# Designing a nanobody against a Nocardioides DUF3806 protein

The target is a DUF3806 domain-containing protein from Nocardioides.

Target sequence: MPWFRKSSAEGPAPEATPGATETTPPAVERLTEDEVEWVRATIAELAEQGVRLGDIDDLGRHYDELLEGWLRLREADRPEPSGVLDQIGLAFGQHLADHTGLEWCVATDAQGVTIALHRPRTPGRVLLFPVDMVSKRWAAQETRVLPALARATIDAVLQIP

Starting nanobody, numbered sequentially: QVQLQESGGGLVQAGGSLRLSCTVSGRTSDNGAIGWFRQAAGKGREFVAAMLWRGGSAYHTDSVKGRFTISKDSAKNTMYLQMNSLKPEDTAVYYCAHNNKGFTLIRKDESVNWGQGTQVTVSS

Backbone model:
């Protein structure tokens, strides 16, 4: 009796759009006042580090310097990057919001909860995850990417009514 | 390294209540999110509720809104899930989860720390 493997028609599926993690639309809620302040305060920490807020090229240089410095350490000596990724991811997201009119929200679905950007009057059309977007580039050890990623993302969002 | 210990599971009749607890140790900051996921037999793990450790904002999946309430006691490093009006479809292993990634994310396929799980069984 010959055994047949099932069909191998499982070729690569199209990748999700940048910043999107699910095909099912999540529920969104506005930030509370405490969450608004938390976003603002976290972004403000970059100014204390000499980053010009609102300047995507300066944010990109700061990201590159931190990643390059982090990579120069032996792997066992590398500090957990989550704090800096929050700072940079939120600042990156604020740049997107300022140039697209997207607004901060909290997105909830079966996979979890995360901070996001959405188009408030037409929910479900645009949902971006800026901290995740930056974190994925860091995990891939990519430098010199944030300004180009921001421009591409802004252009894509503005093409969606 | 963060360690999570769940308790409070058990067998209960439909319409009943349970309170789950998750004690957190090894936490190095007040950052991040903590929450509950559940896994019914033969299904994937799904989000139930979470809260930001800082600020106390809470989020619940639609199917449990109005019935389940997440809360915390920061002095005891303990998170709770009060589950009221339980239904047979709430039967699952409930997992506590903590996100080491900072302020903004608790999702099942990210860098999440998991507890061992506690069984909740709701009979008809």
């Amino acid at each position: 009796m010959p055994w047949f493997r099932k069909s191998s028609a499982e070729g690569p599926a199209p990748e999700a759009t940048p910043g999107a993690t699910e095909t099912t639309p999540p529920a969104v809620e506005r930030l509370t006042e405490d969450e608004v302040e938390w976003v603002r305060a976290t972004i403000a920490e970059l100014a204390e580090q000499g980053v010009r807020l609102g300047d995507i090229d300066d944010l990109g240089r700061h990201y590159d310097e931190l990643l390059e410095g982090w990579l120069r350490l032996r792997e066992a000596d590398r500090p957990e990057p989550s704090g800096v990724l929050d700072q940079i991811g939120l600042a990156f997201g604020q740049h997107l919001a300022d140039h697209t009119g997207l607004e901060w929200c909290v997105a909830t679905d079966a996979q979890g909860v995360t901070i996001a950007l959405h188009r408030p009057r037409t929910p479900g059309r645009v949902l971006l995850f800026p901290v995740d977007m930056v974190s994925k580039r860091w995990a891939a050890q990519e430098t010199r990417v944030l300004p180009a990623l921001a421009r591409a993302t802004i252009d894509a969002v503005l093409q969606i009514p | 390294q963060v360690q999570l210990q769940e308790s409070g599971g058990g067998l209960v009749q439909a319409g009943g209540s349970l309170r789950l607890s998750c004690t957190v140790s090894g936490r190095t900051s007040d950052n991040g999110a903590i929450g509950w996921f559940r896994q019914a037999a033969g299904k994937g793990r799904e989000f139930v509720a979470a809260m930001l450790w800082r600020g106390g904002s809470a989020y619940h999946t639609d199917s449990v809104k109005g019935r389940f309430t997440i809360s915390k006691d920061s002095a005891k490093n303990t998170m709770y899930l009060q589950m009221n009006s339980l239904k047979p479809e709430d039967t699952a292993v409930y997992y506590c989860a903590h996100n080491n990634k900072g302020f903004t994310l608790i999702r099942k396929d990210e860098s999440v720390n998991w507890g061992q799980g506690t069984q909740v069984t709701v009979s008809s």

The structures and effects described here are a model's predictions and have not been measured.

## 1. What do serine 57 to aspartate and tyrosine 59 to phenylalanine do?

These CDR2 substitutions are predicted to weaken binding. Both original side chains hydrogen-bond to the target's Glu35. Phe59 lacks the necessary hydroxyl, and Asp57 puts a negative charge beside that glutamate, so either could be responsible. The starting design remains the current lead.

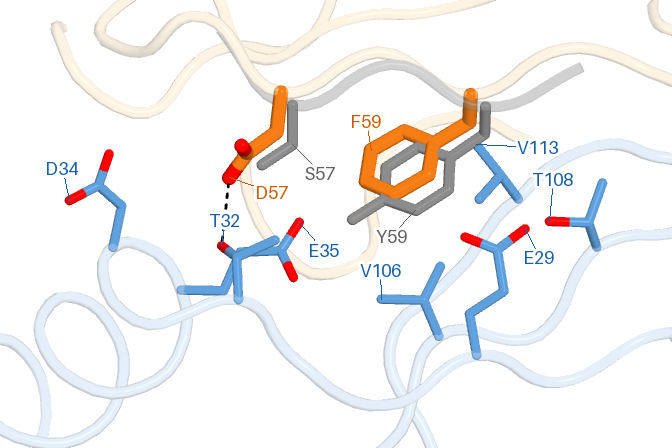
Serine 57 to aspartate and tyrosine 59 to phenylalanine near target Glu35, with old side chains gray, new ones orange and target residues blue. Dashes in these pictures mark polar contacts in a single prediction; the text goes by what most predictions agree on, which may be fewer bonds.

## 2. What about alanine 50 to valine and glycine 102 to glutamate?

Predicted affinity falls sharply. Ala50 in CDR2 only grazes the target's Val113, and Gly102 in CDR3 its Asp86. The variant cannot be placed reliably, perhaps because larger side chains crowd these spots or because glutamate repels Asp86.

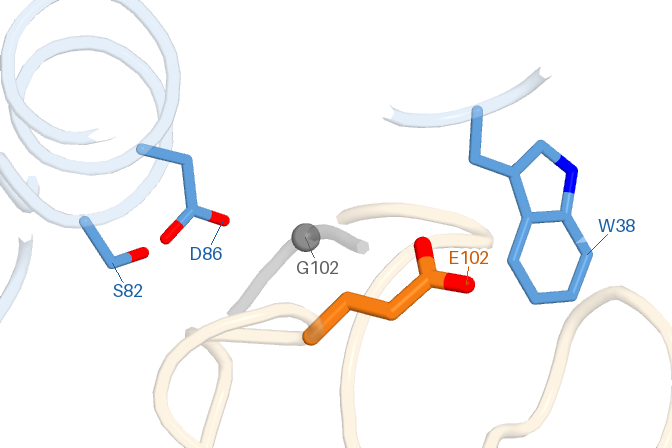
Glycine 102 to glutamate, with target Trp38, Ser82 and Asp86.

## 3. How do leucine 52 to arginine and asparagine 100 to proline fare?

This variant is predicted to bind better and becomes the current lead. In CDR2, Leu52 hardly reaches the target's Glu35, whereas Arg52 forms a salt bridge with it and rests against target Trp38. In CDR3, Pro100 gives up a backbone hydrogen bond to target Ser82 but may stiffen the loop. Either substitution could supply the gain.

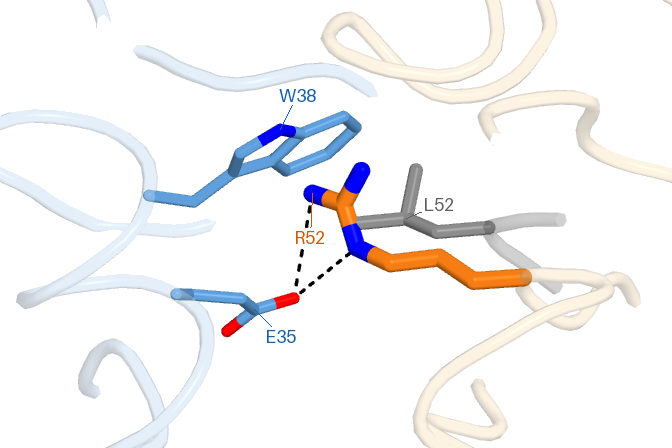
Leucine 52 to arginine, with target Glu35 and Trp38.

## 4. What follows from arginine 52 to proline and leucine 105 to isoleucine?

The pair is expected to enhance affinity, and both are carried forward. Pro52 makes no lasting contact, so the salt bridge appears dispensable. In CDR3, residue 105 moves from the target's Val106 and Val113 to its Thr114 and Ile115, while the binder's Phe103 settles against helix residues Asp34 and Glu35. This repacking may outweigh the loss.

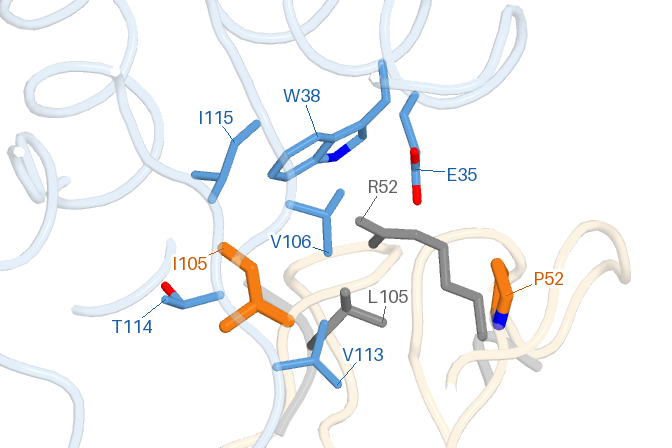
Arginine 52 to proline and leucine 105 to isoleucine, with target Glu35, Trp38, Thr114 and Ile115.

## 5. What do asparagine 99 to arginine and lysine 101 to serine do?

Predicted affinity rises, making this the current lead. Both CDR3 positions previously had little contact with the target. Now Arg99 forms a salt bridge with its Asp86, while Ser101 hydrogen-bonds to that aspartate and lies against its Ser82. A positive charge and a small donor plausibly suit this carboxylate together.

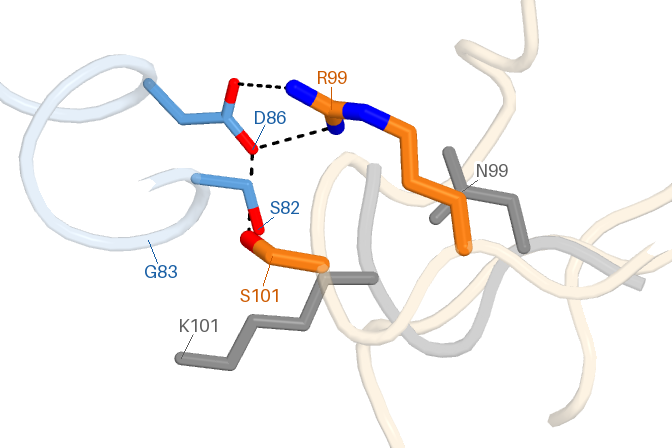
Asparagine 99 to arginine and lysine 101 to serine, with target Ser82, Gly83 and Asp86.

## 6. How about proline 52 to arginine and threonine 104 to lysine?

The variant is expected to be a weaker binder than the current lead. Arg52 touches the target's Trp38, and Lys104 in CDR3 leaves target Glu35 for a salt bridge with Asp132. However, the nanobody shifts, and its Ile105 loses target Trp38 and Thr114. The new charge pair may not repay the lost packing.

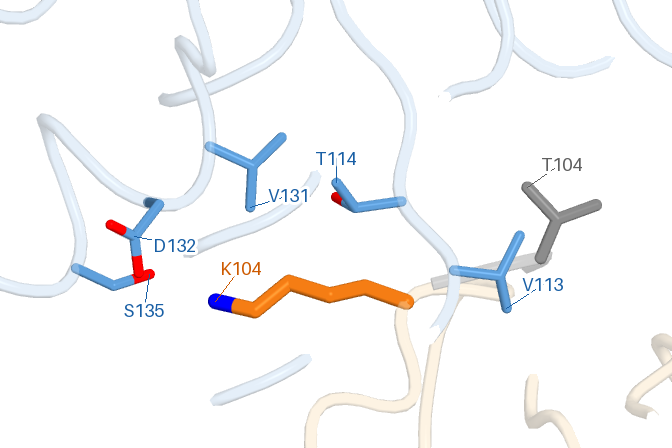
Threonine 104 to lysine near target Thr114 and Asp132, with the earlier binder overlaid on the new pose.

## 7. What happens with tyrosine 59 to leucine and serine 111 to tyrosine?

Binding is predicted to weaken greatly. Tyr59 lies against the target's Glu29, Val106 and Val113 and hydrogen-bonds to its Glu35, while Ser111 in CDR3 hydrogen-bonds to target Glu80. Neither replacement holds a contact, and the nanobody shifts. Leucine has neither ring nor hydroxyl, and tyrosine may be too bulky at 111.

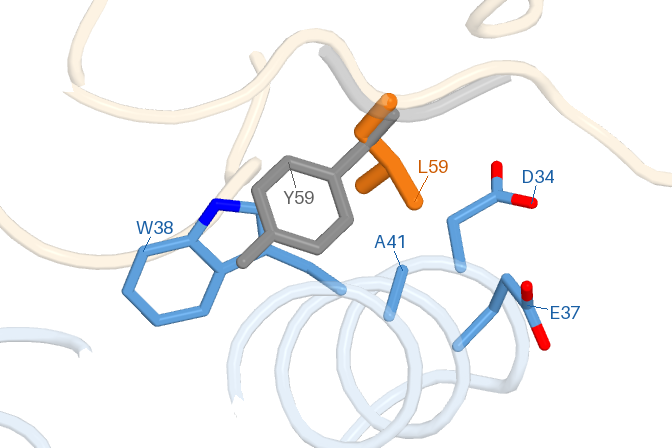
Tyrosine 59 to leucine near target Asp34, Glu37 and Trp38, with the earlier binder overlaid on the new pose.

## 8. What comes of phenylalanine 103 to glycine and threonine 104 to lysine?

This variant is predicted to bind far worse. Phe103 covers Asp34, Glu35 and Trp38 on a target helix, but glycine only brushes Trp38. Lys104 keeps threonine's contact with Glu35 and adds Trp38, apparently a poor substitute for the ring.

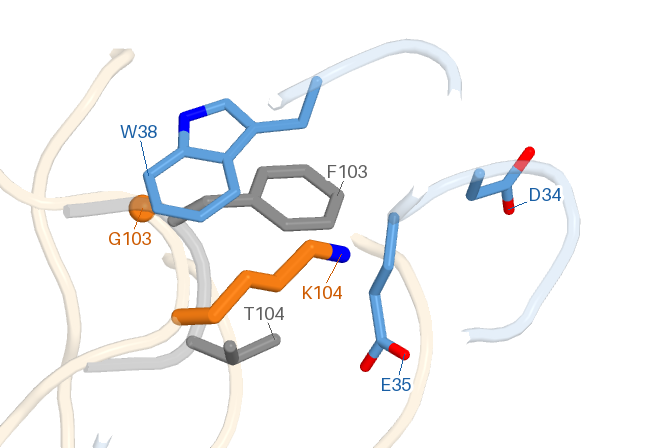
Phenylalanine 103 to glycine and threonine 104 to lysine, with target Asp34, Glu35 and Trp38.

## 9. How do proline 52 to arginine and isoleucine 106 to leucine fare?

They are expected to reduce affinity. Arg52 gains a salt bridge with the target's Asp34, and Leu106 in CDR3 preserves the backbone hydrogen bond to target Val113. The contacts do not explain the decline.

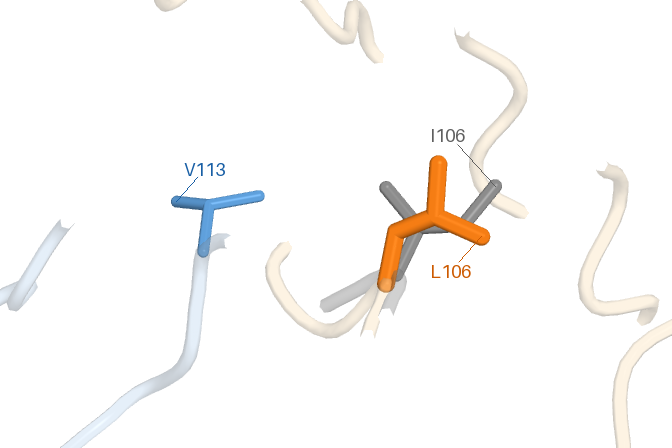
Isoleucine 106 to leucine, with target Val113.

## 10. What about tyrosine 59 to tryptophan and serine 101 to arginine?

Predicted affinity falls. Trp59 keeps the target's Val106 and Val113 but loses its Glu29 and Glu35. Arg101 trades serine's hydrogen bond to target Asp86 for a salt bridge with Glu45. The larger side chains seem to fit the original polar partners less well.

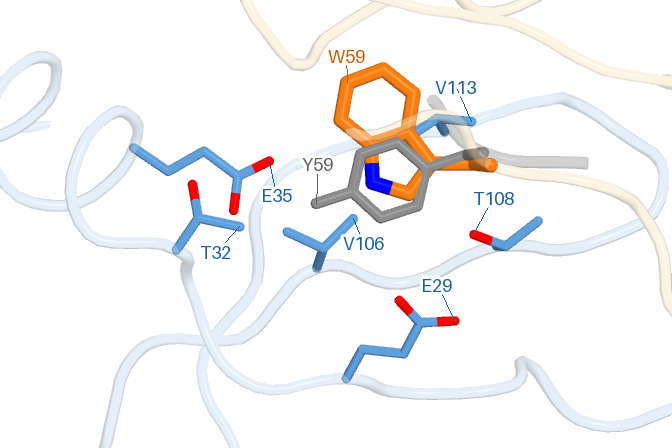
Tyrosine 59 to tryptophan, with target Glu29, Glu35, Val106 and Val113.

## 11. What do phenylalanine 103 to glycine and arginine 107 to threonine do?

The result is predicted to bind worse. Glycine again removes most of the helix contact. In CDR3, Arg107 forms a salt bridge with the target's Asp109 and runs along its Gln111, Gly112 and Thr114. The shorter threonine reaches only Gln111 and Gly112, so both substitutions may contribute.

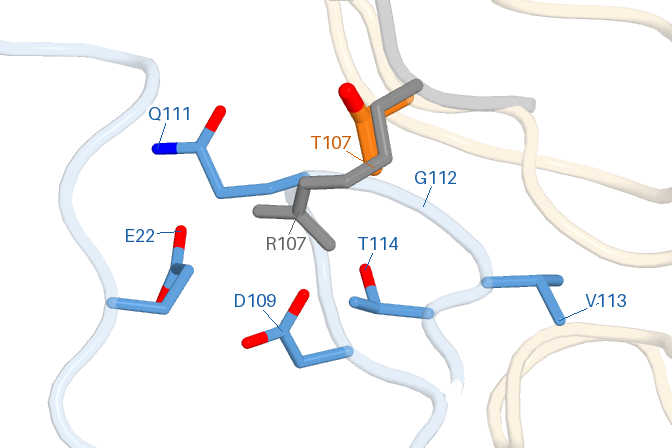
Arginine 107 to threonine, with target Asp109, Gln111, Gly112 and Thr114.

## 12. What follows from asparagine 31 to isoleucine and isoleucine 106 to threonine?

Predicted affinity is about unchanged, and the current lead stays. Residue 31 in CDR1 loses only a faint touch on the target's Trp38. Thr106 exchanges the backbone hydrogen bond to target Val113 for packing against Gln111 and Gly112. Gains and losses elsewhere in CDR3 may cancel out.

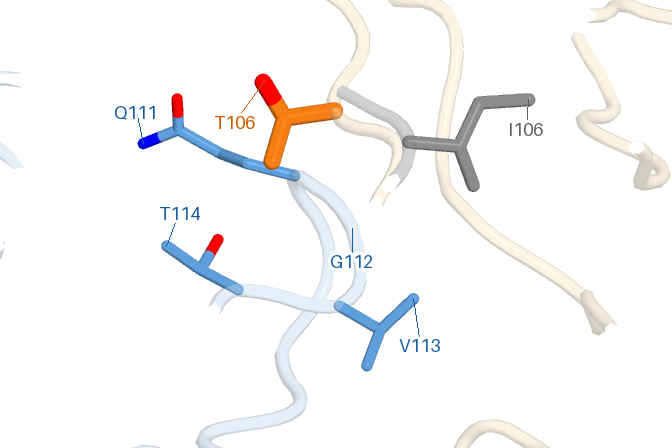
Isoleucine 106 to threonine near target Gln111, Gly112 and Val113, with the earlier binder overlaid on the new pose.

## 13. How about phenylalanine 103 to serine and arginine 107 to serine?

These substitutions are predicted to weaken binding. On the target's helix, Ser103 retains only Trp38. Ser107 hydrogen-bonds to the backbone of target Gln111 but gives up arginine's salt bridge and packing. Small side chains probably cover too little surface here.

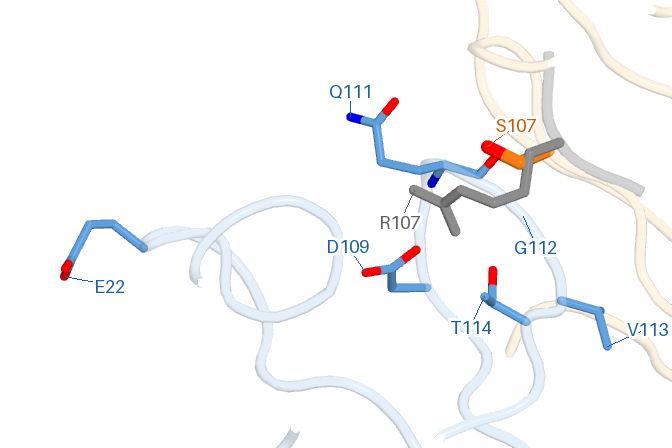
Arginine 107 to serine, with target Asp109, Gln111 and Thr114.

## 14. What happens with phenylalanine 103 to tryptophan and arginine 107 to glutamine?

This variant is expected to bind about as well as the current lead, which stays. Trp103 preserves the helix packing and adds a hydrogen bond to the target's Asp34. Gln107 loses the salt bridge but still spans target Gln111, Gly112 and Thr114. Reach may matter more than charge at 107, or tryptophan may be compensating.

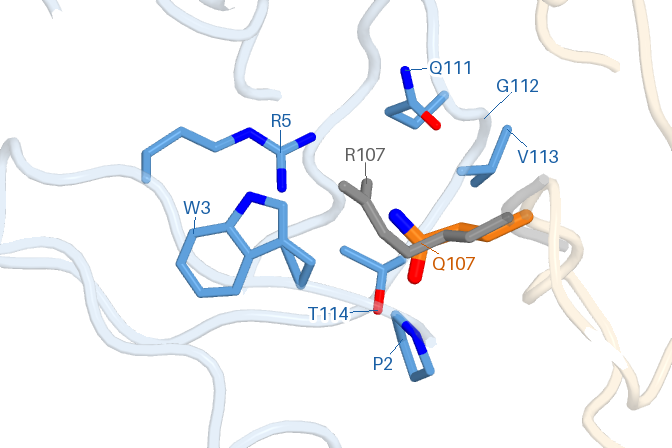
Arginine 107 to glutamine, with target Gln111, Gly112 and Thr114.

## 15. What comes of glycine 55 to aspartate and isoleucine 105 to leucine?

Affinity is expected to drop. Leu105 touches the same target residues as isoleucine: Trp38, Thr114 and Ile115. In CDR2, Asp55 just reaches target Asp34, where glycine had no lasting contact. Charge repulsion or a subtly poorer fit could be the cause, but the contacts leave this open.

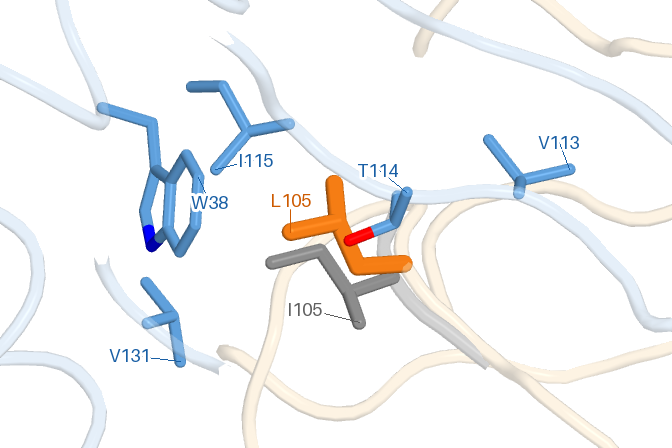
Isoleucine 105 to leucine, with target Trp38, Thr114 and Ile115.

## 16. How do glycine 102 to leucine and arginine 107 to leucine fare?

The variant is expected to be a much weaker binder. The nanobody sits differently, losing Gly102's backbone hydrogen bond to the target's Asp86 and all of Arg107's contacts. Neither leucine finds a stable partner. As with glutamate earlier, position 102 may lack room for a large side chain.

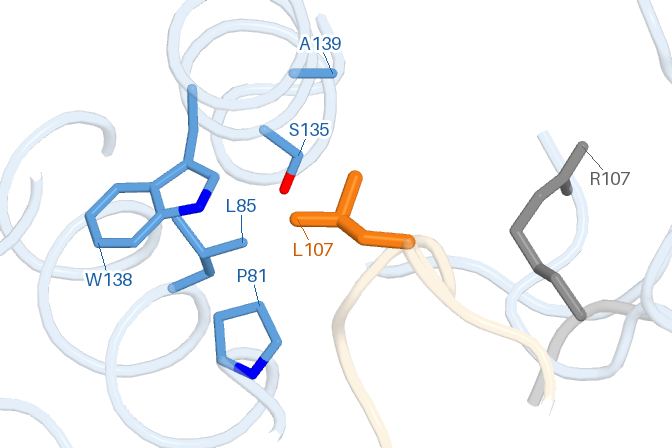
Arginine 107 to leucine near target Leu85 and Trp138, with the earlier binder overlaid on the new pose.

## 17. What about tyrosine 59 to aspartate and serine 101 to arginine?

Predicted affinity falls steeply. The nanobody shifts, leaving Asp59 merely skimming the target's Pro2 and Arg5, while residues 101 and 102 lose target Asp86. Arg101 was less costly when paired with Trp59, which suggests that aspartate is especially ill suited to tyrosine's acidic and greasy surroundings.

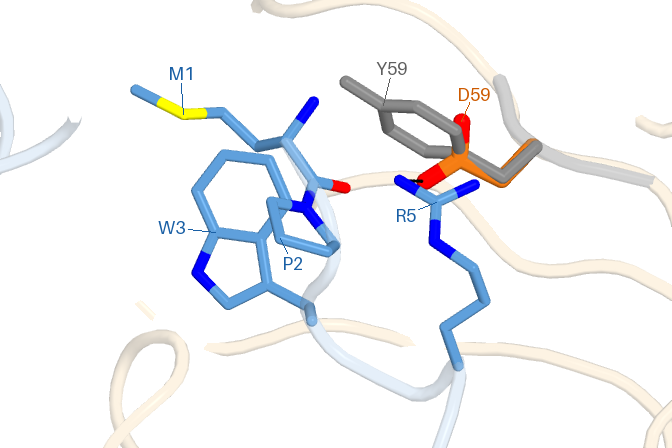
Tyrosine 59 to aspartate near target Pro2 and Arg5, with the earlier binder overlaid on the new pose.

## What does this target want from a binder?

The best design is variant 5, which is predicted to bind far better than the start. It carries leucine 52 to proline, asparagine 99 to arginine, asparagine 100 to proline, lysine 101 to serine and leucine 105 to isoleucine.

Final sequence: QVQLQESGGGLVQAGGSLRLSCTVSGRTSDNGAIGWFRQAAGKGREFVAAMPWRGGSAYHTDSVKGRFTISKDSAKNTMYLQMNSLKPEDTAVYYCAHRPSGFTIIRKDESVNWGQGTQVTVSS

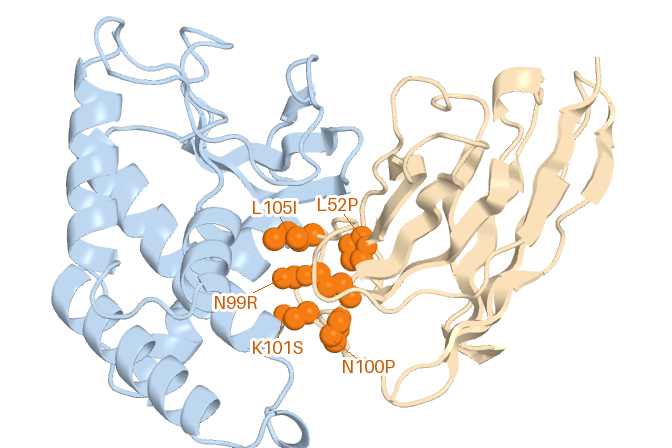
The final complex, with the target pale blue, the binder pale orange and side chains that differ from the start as orange spheres.

The predictions favor a binder that pairs its backbone with the target's stretch from Ala110 to Val113, here through framework Phe47 and CDR3 residues Ile106 and Lys108. Around that contact, they favor tyrosine at 59 to reach target Val106, Val113 and Glu35, an aromatic ring at 103 against the Trp38 helix, isoleucine at 105, and a long polar side chain at 107. The target's Asp86 is best served by the binder's Arg99, Ser101 and Gly102 together. Prolines at 52 and 100 belong to the best combination without making lasting contacts.

The predictions argue against large side chains at 102, small ones at 103 and 107, and acidic CDR2 residues near the target's Asp34 and Glu35. Extra salt bridges are not expected to help when they cost packing or existing hydrogen bonds. Because substitutions came in pairs, each single-position preference remains an inference.